# Nanobody mutations against UPF0102 protein LY60_00776

The target is UPF0102 protein LY60_00776, from Bacillota.

Target sequence: MDHKNKGYEYEKIAEKYLMENNFIVKHKNFLCRLGEIDIIAEKDGVTHFIEVKGRINTKNGYPREAVTPYKQRRIISAAKYYLMQIGRDDIFCQFDVVEIIKEENSINIVENAFWLSS

Starting nanobody, numbered sequentially along the chain: QVQLQESGGGLVQAGGSLRLSCAASGHTSSIRNIGWFRQAPGKEREFVGAIIWKKGTTSYADSVKDRFTISRDNAKNTVYLEMNNLKPEDTAVYYCAALRDPLRPFDRAGGYDYWGQGTQVTVSS

Every structure here, and every gain, loss or null result, is a computational estimate rather than a laboratory measurement.

## 1. K55R + P102F + F106I

This triple mutant changes one residue in CDR2 (K55) and two in CDR3 (P102 and F106). It is expected to be a far weaker binder than the starting design, which remains the best design so far. In that design, K55 lies against the target's D90, P102 comes only marginally near C93, and F106 sits on V46 and F92. The mutant yields no reliable model of the complex, so its new contacts cannot be read. One possible factor is the loss of the aromatic ring at 106, which rests on a hydrophobic and aromatic patch, but the three mutations are not separated here.

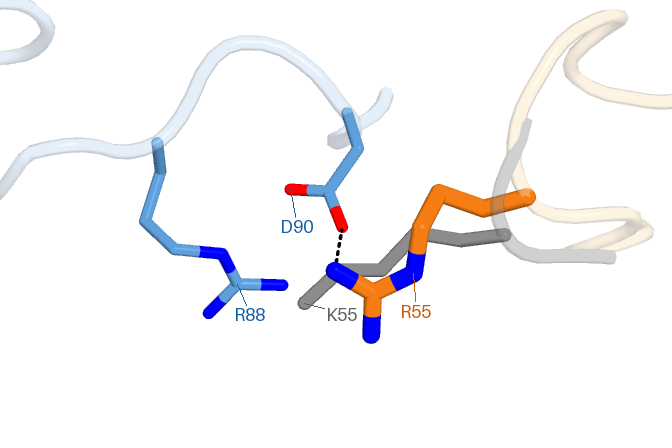
Close-up of K55R, with target residues R88 and D90 drawn; the old side chain is gray, the new one orange and the target's residues blue. Here and below, any dashes link polar atoms that lie close in one sampled model; some don't hold up in repeat predictions, and the text doesn't count them.

## 2. R104L + P105V + R108H

All three mutations fall in CDR3. Predicted affinity is much lower, and the starting design is kept. There, R104 contacts the target's S118, P105 sits against W115, and R108 lies along N112, all on loops near the target's C-terminal end. The mutant again has no dependable modelled pose. It gives up two arginines' worth of reach and polarity in a single step, which may hurt next to polar residues such as S118 and N112. Which of the three mutations matters most cannot be told from this mutant.

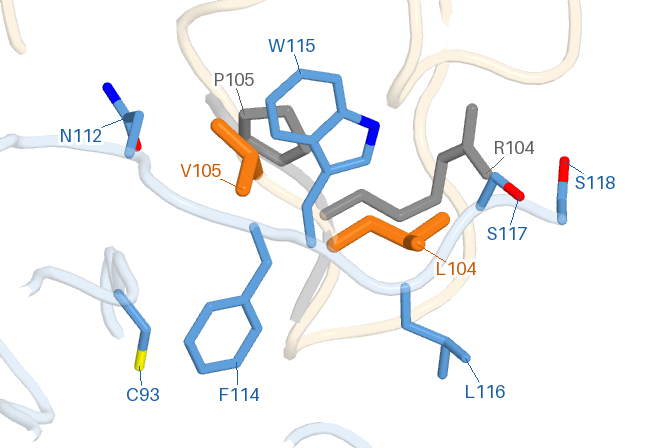
Close-up of R104L and P105V, with target residues C93, N112, F114, W115, L116, S117 and S118 drawn.

## 3. I52F

This is a single mutation in CDR2, and it is predicted to be severely damaging, so the best design so far does not change. I52 sits against D90 and F92 on the target. Phenylalanine is also hydrophobic, so polarity is not the obvious problem. It is larger, however, and the likeliest inference is that the space beside D90 and F92 does not readily take a full aromatic ring. No trustworthy pose emerges for the mutant, so that clash remains a guess.

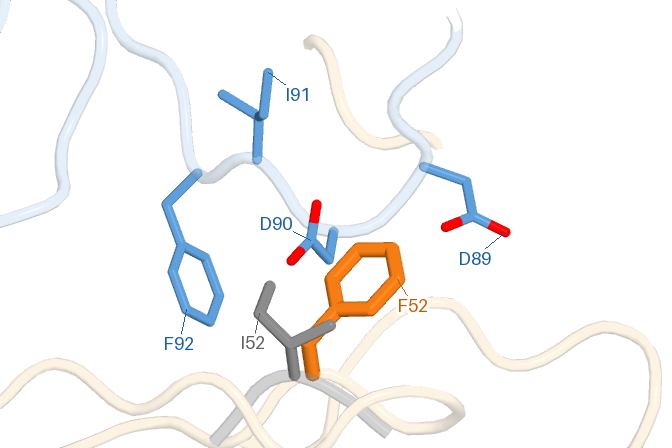
Close-up of I52F, with target residues D89, D90, I91 and F92 drawn.

## 4. P105R

Here P105 in CDR3 is changed alone. The mutant is expected to be a far weaker binder, and the starting design stays in place. This time the complex can be modelled. P105 touches only W115, whereas R105 touches both W115 and N112. The gain has a price: D107 loses its H-bond to N112, and R108 no longer contacts N112 either. A plausible reading is that the long arginine crowds N112 and displaces the two neighbors that were already using it. More contact by one residue is not the same as a better interface.

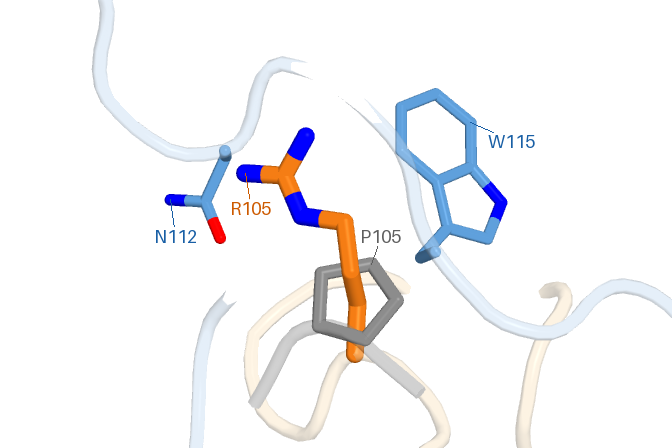
Close-up of P105R, with target residues N112 and W115 drawn.

## 5. K54Y

K54 is in CDR2, next to K55. Replacing it with tyrosine is predicted to reduce affinity greatly, and the mutation is not carried forward. The contacts do not explain this. K54 has no lasting contact with the target in the best design so far, and the mutant has no reliable pose to compare. The change swaps a flexible positive charge for a bulky aromatic ring, but how that would do such harm is not visible here.

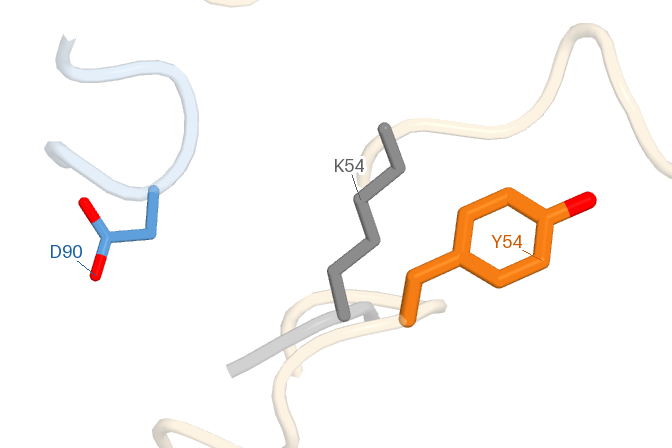
Close-up of K54Y, with target residue D90 drawn.

## 6. D107N

This CDR3 mutation replaces a carboxylate with an amide of nearly the same size. It is predicted to be advantageous, and D107N becomes the best design so far. D107 makes an H-bond to the target's N112; N107 keeps that bond and adds one to Q94, on a neighboring strand. An amide can both donate and accept H-bonds and carries no charge, which suits a site lined by two other amides. The gain comes despite small losses elsewhere: R32 no longer packs against D89, and T57 no longer packs against F92.

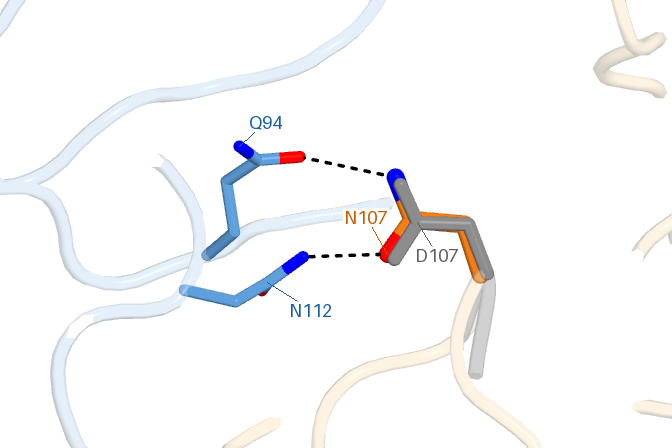
Close-up of D107N, with target residues Q94 and N112 drawn.

## 7. I52L + K55R + G110E

Two of these mutations are in CDR2 and one is in CDR3. Together they are expected to enhance affinity, and the triple mutant becomes the best design so far. I52 covers D90 and F92; L52 covers both and also reaches I91. K55 rests on D89 and D90, while R55 forms a salt bridge with D90 and lies along R88, where two positive charges are uncomfortably close. G110 has no steady contact, but E110 packs against W115. Around them, R32 regains a salt bridge with D89, P102 now contacts D89 and L103 contacts L116, while T57 loses an H-bond to the backbone of D90. The acidic D90 plausibly favors the arginine, but the credit belongs to the set, not to any one member.

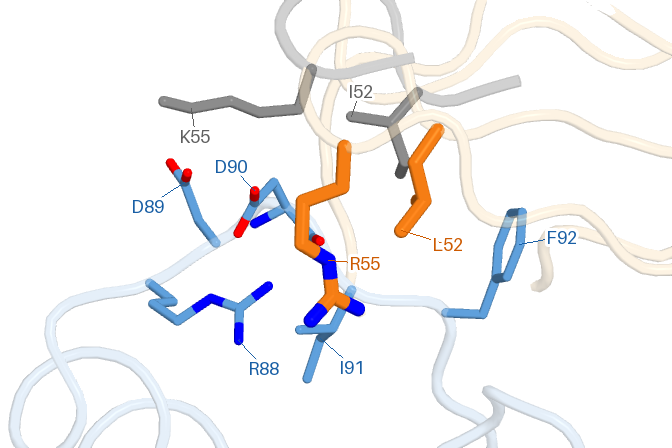
Close-up of I52L and K55R, with target residues R88, D89, D90, I91 and F92 drawn.

## 8. N33I

N33 is in CDR1, facing the target's F92. Changing it to isoleucine is predicted to be tolerated, with affinity about the same, so the best design so far stays as it was. Both side chains pack on F92, and no other contact is noted as changing. The asparagine makes no H-bond to the target here, so losing its amide probably costs little, while the hydrophobic replacement brings no clear benefit.

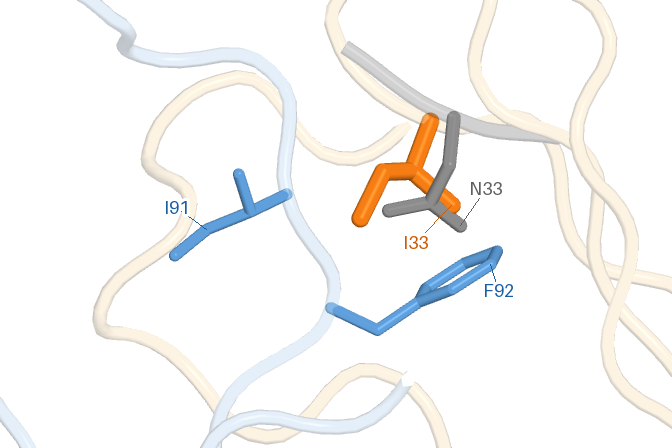
Close-up of N33I, with target residues I91 and F92 drawn.

## 9. R32K + T57N + P102I

This mutant changes one residue in each CDR loop. Its predicted affinity is higher, and it is carried forward as the best design so far. R32 packs against D89 and forms a salt bridge with it; K32 keeps the salt bridge but not the packing. T57 rests on F92, whereas N57 only grazes it. P102 and I102 both contact L83 and D89. L103, meanwhile, lets go of L83. On paper, then, the contacts do not grow. Isoleucine offers more hydrophobic surface to L83 than proline does, which may help, but the three mutations are not tested apart.

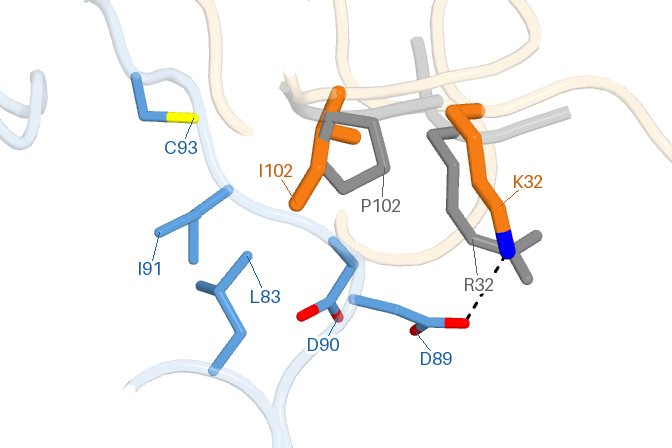
Close-up of P102I and R32K, with target residues L83, D89, D90, I91 and C93 drawn.

## 10. K32Y + A50M + L103I

These mutations sit in CDR1, CDR2 and CDR3 in turn. The mutant is expected to be a far weaker binder, and the best design so far is retained. K32 holds a salt bridge with D89; Y32 instead packs on D89 and makes an H-bond to the backbone of I91. A50 and M50 both contact F92. L103 packs on K80, F95 and L116 and shares a backbone-to-backbone H-bond with L116; I103 loses both links to L116 and touches A79 instead. R55 takes up a salt bridge with D89 and N57 gains an H-bond to the backbone of D90, yet N33 leaves F92 and I102 leaves D89. The broken link to L116 is a reasonable suspect, though not an isolated one.

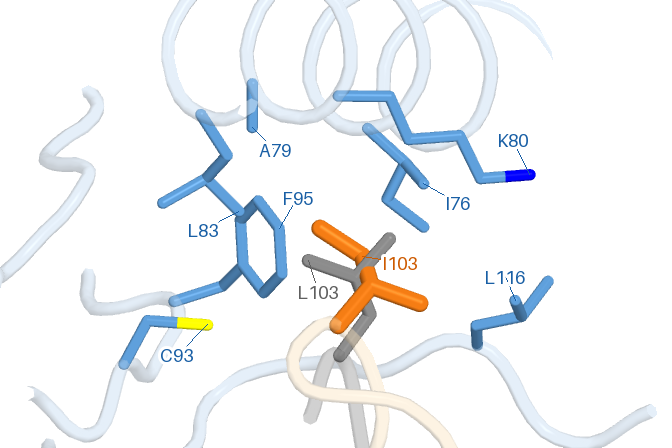
Close-up of L103I, with target residues I76, A79, K80, L83, C93, F95 and L116 drawn.

## 11. P105M

P105 is changed alone once more, this time to a long hydrophobic residue. The mutation is predicted to be damaging, and proline stays. P105 contacts W115; M105 contacts W115 and N112. L103 also picks up L83, but R108 loses its contacts with both N112 and W115. As with arginine at this position, the longer side chain seems to take space from R108, and here there is no added charge to blame. Size is the simpler inference.

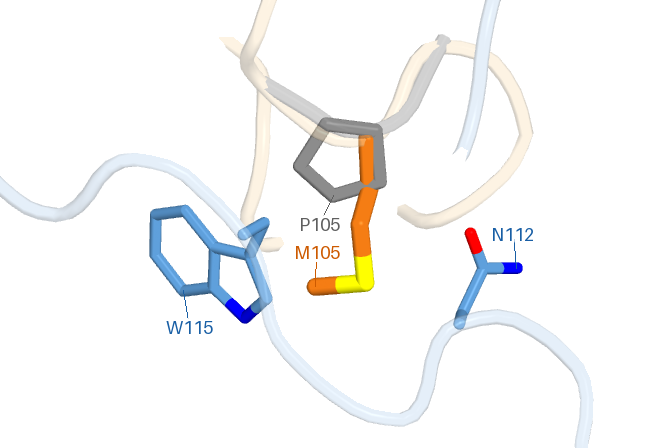
Close-up of P105M, with target residues N112 and W115 drawn.

## 12. S59D + L103I + R108M

One CDR2 mutation is combined with two in CDR3. Predicted affinity is lower, so the best design so far is unchanged. S59 and D59 both sit against F92, and R108 and M108 both touch N112 and W115. At 103, isoleucine keeps K80, F95 and L116 and adds I76, but the backbone-to-backbone H-bond with L116 is gone. That is the clearest loss in the model. A negative charge set against the aromatic F92 may also be unhelpful, and the mutant cannot divide the blame.

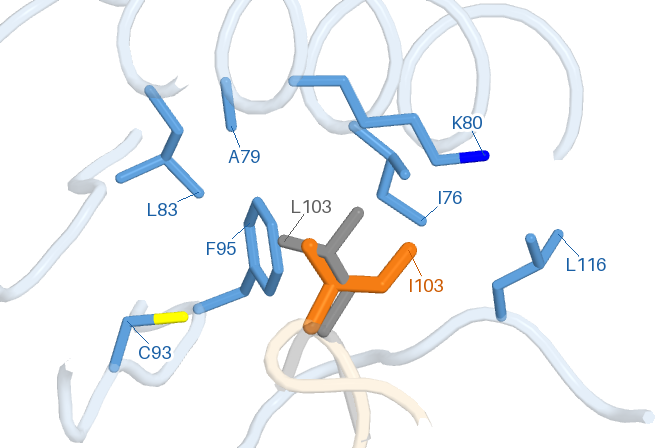
Close-up of L103I, with target residues I76, A79, K80, L83, C93, F95 and L116 drawn.

## 13. D101E

D101, in CDR3, becomes one carbon longer with the same charge. The effect is predicted to be neutral, and the best design so far is not replaced. D101 only just reaches L116, while E101 packs against it. In exchange, R104 loses its H-bond to the backbone of L116. The two changes may roughly cancel.

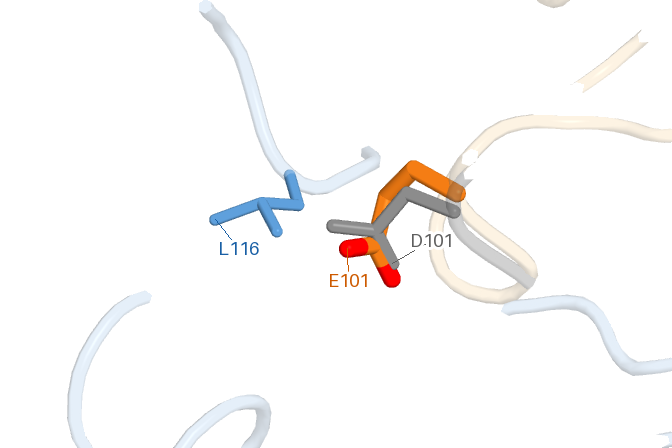
Close-up of D101E, with target residue L116 drawn.

## 14. I102K

This single CDR3 mutation is expected to reduce affinity, and I102 is kept. Both I102 and K102 contact L83 and D89, so the list of neighbors alone does not show the problem. Lysine might have been expected to pair with the acidic D89, but no salt bridge appears in the model, and the charged side chain is probably a poorer partner for the hydrophobic L83. L103 next door also loses its backbone H-bond with L116.

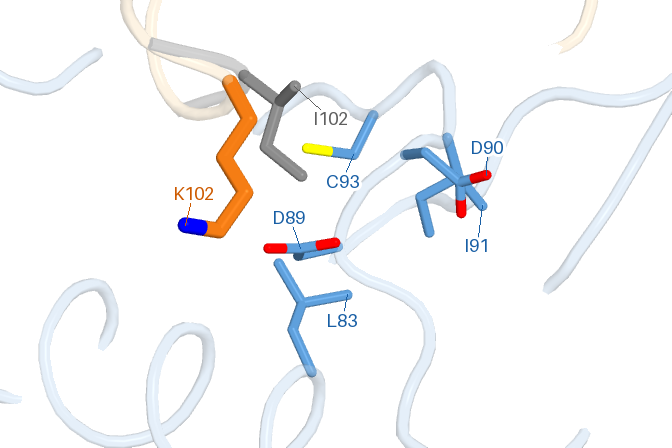
Close-up of I102K, with target residues L83, D89, D90, I91 and C93 drawn.

## 15. N33I

The same CDR1 mutation as in the eighth mutant is now made in the later background, which carries K32, N57 and I102. Again it is predicted to make little difference, and N33 remains. Asparagine and isoleucine both pack on F92, with no other contact change noted. The neutral result therefore holds in both backgrounds.

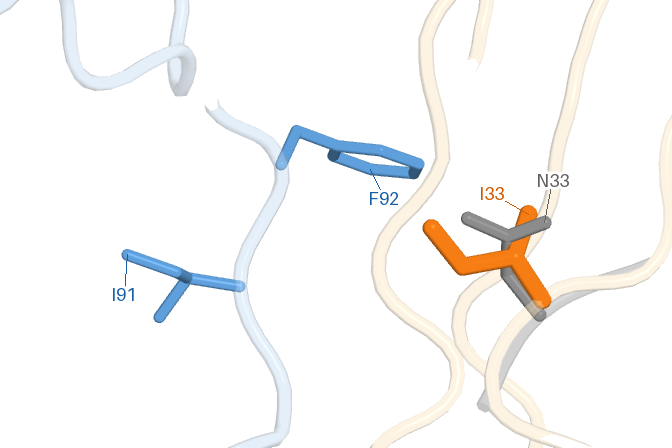
Close-up of N33I, with target residues I91 and F92 drawn.

## The final design

The overall best is the ninth mutant, which carries R32K, I52L, K55R, T57N, P102I, D107N and G110E. It is expected to be a far stronger binder than the starting nanobody.

Final nanobody sequence: QVQLQESGGGLVQAGGSLRLSCAASGHTSSIKNIGWFRQAPGKEREFVGAILWKRGNTSYADSVKDRFTISRDNAKNTVYLEMNNLKPEDTAVYYCAALRDILRPFNRAEGYDYWGQGTQVTVSS

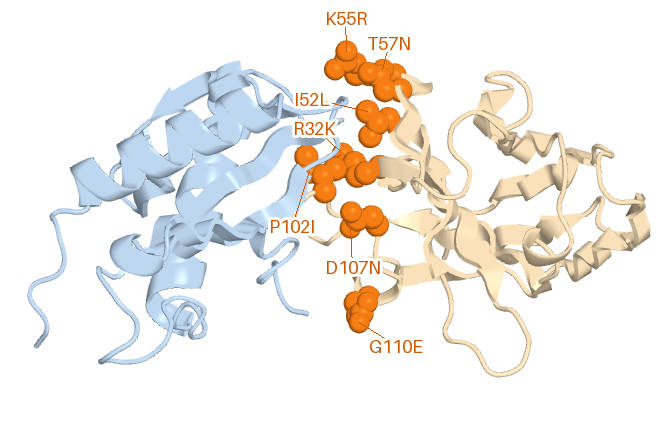
The whole final complex, with the target in pale blue, the binder in pale orange and the side chains that differ from the start shown as orange spheres.

## What this target wants from a binder

The predictions favor a nanobody that covers F92 with small or medium-sized side chains, places positive charge beside D89 and D90, and keeps a compact CDR3 against N112, W115 and L116.

The clearest lesson is at 107, where asparagine, tested alone, outdoes aspartate by bonding to both Q94 and N112. At 105 the predictions favor proline on W115: arginine and methionine, each tested alone, are both worse, and both disturb R108. At 102 a hydrophobic isoleucine beside L83 is preferred to lysine, although its advantage over proline was seen only in a combination.

At 52, leucine belongs to a successful set, while phenylalanine alone fares badly, so a flexible aliphatic side chain looks safer than a ring. Basic residues at 32 and 55 suit the acidic D89 and D90, but neither was tested alone, and R55 also sits near the like-charged R88. E110 against W115 likewise has only shared credit.

Leucine at 103 is worth keeping: isoleucine appears in two weaker combinations, and both lose the backbone H-bond to L116. F106, R104 and R108 are also best left alone, on the weaker evidence of combined mutations. Position 33 accepts asparagine or isoleucine, and 101 accepts aspartate or glutamate. Finally, avoid tyrosine at 54, even though the contacts do not say why.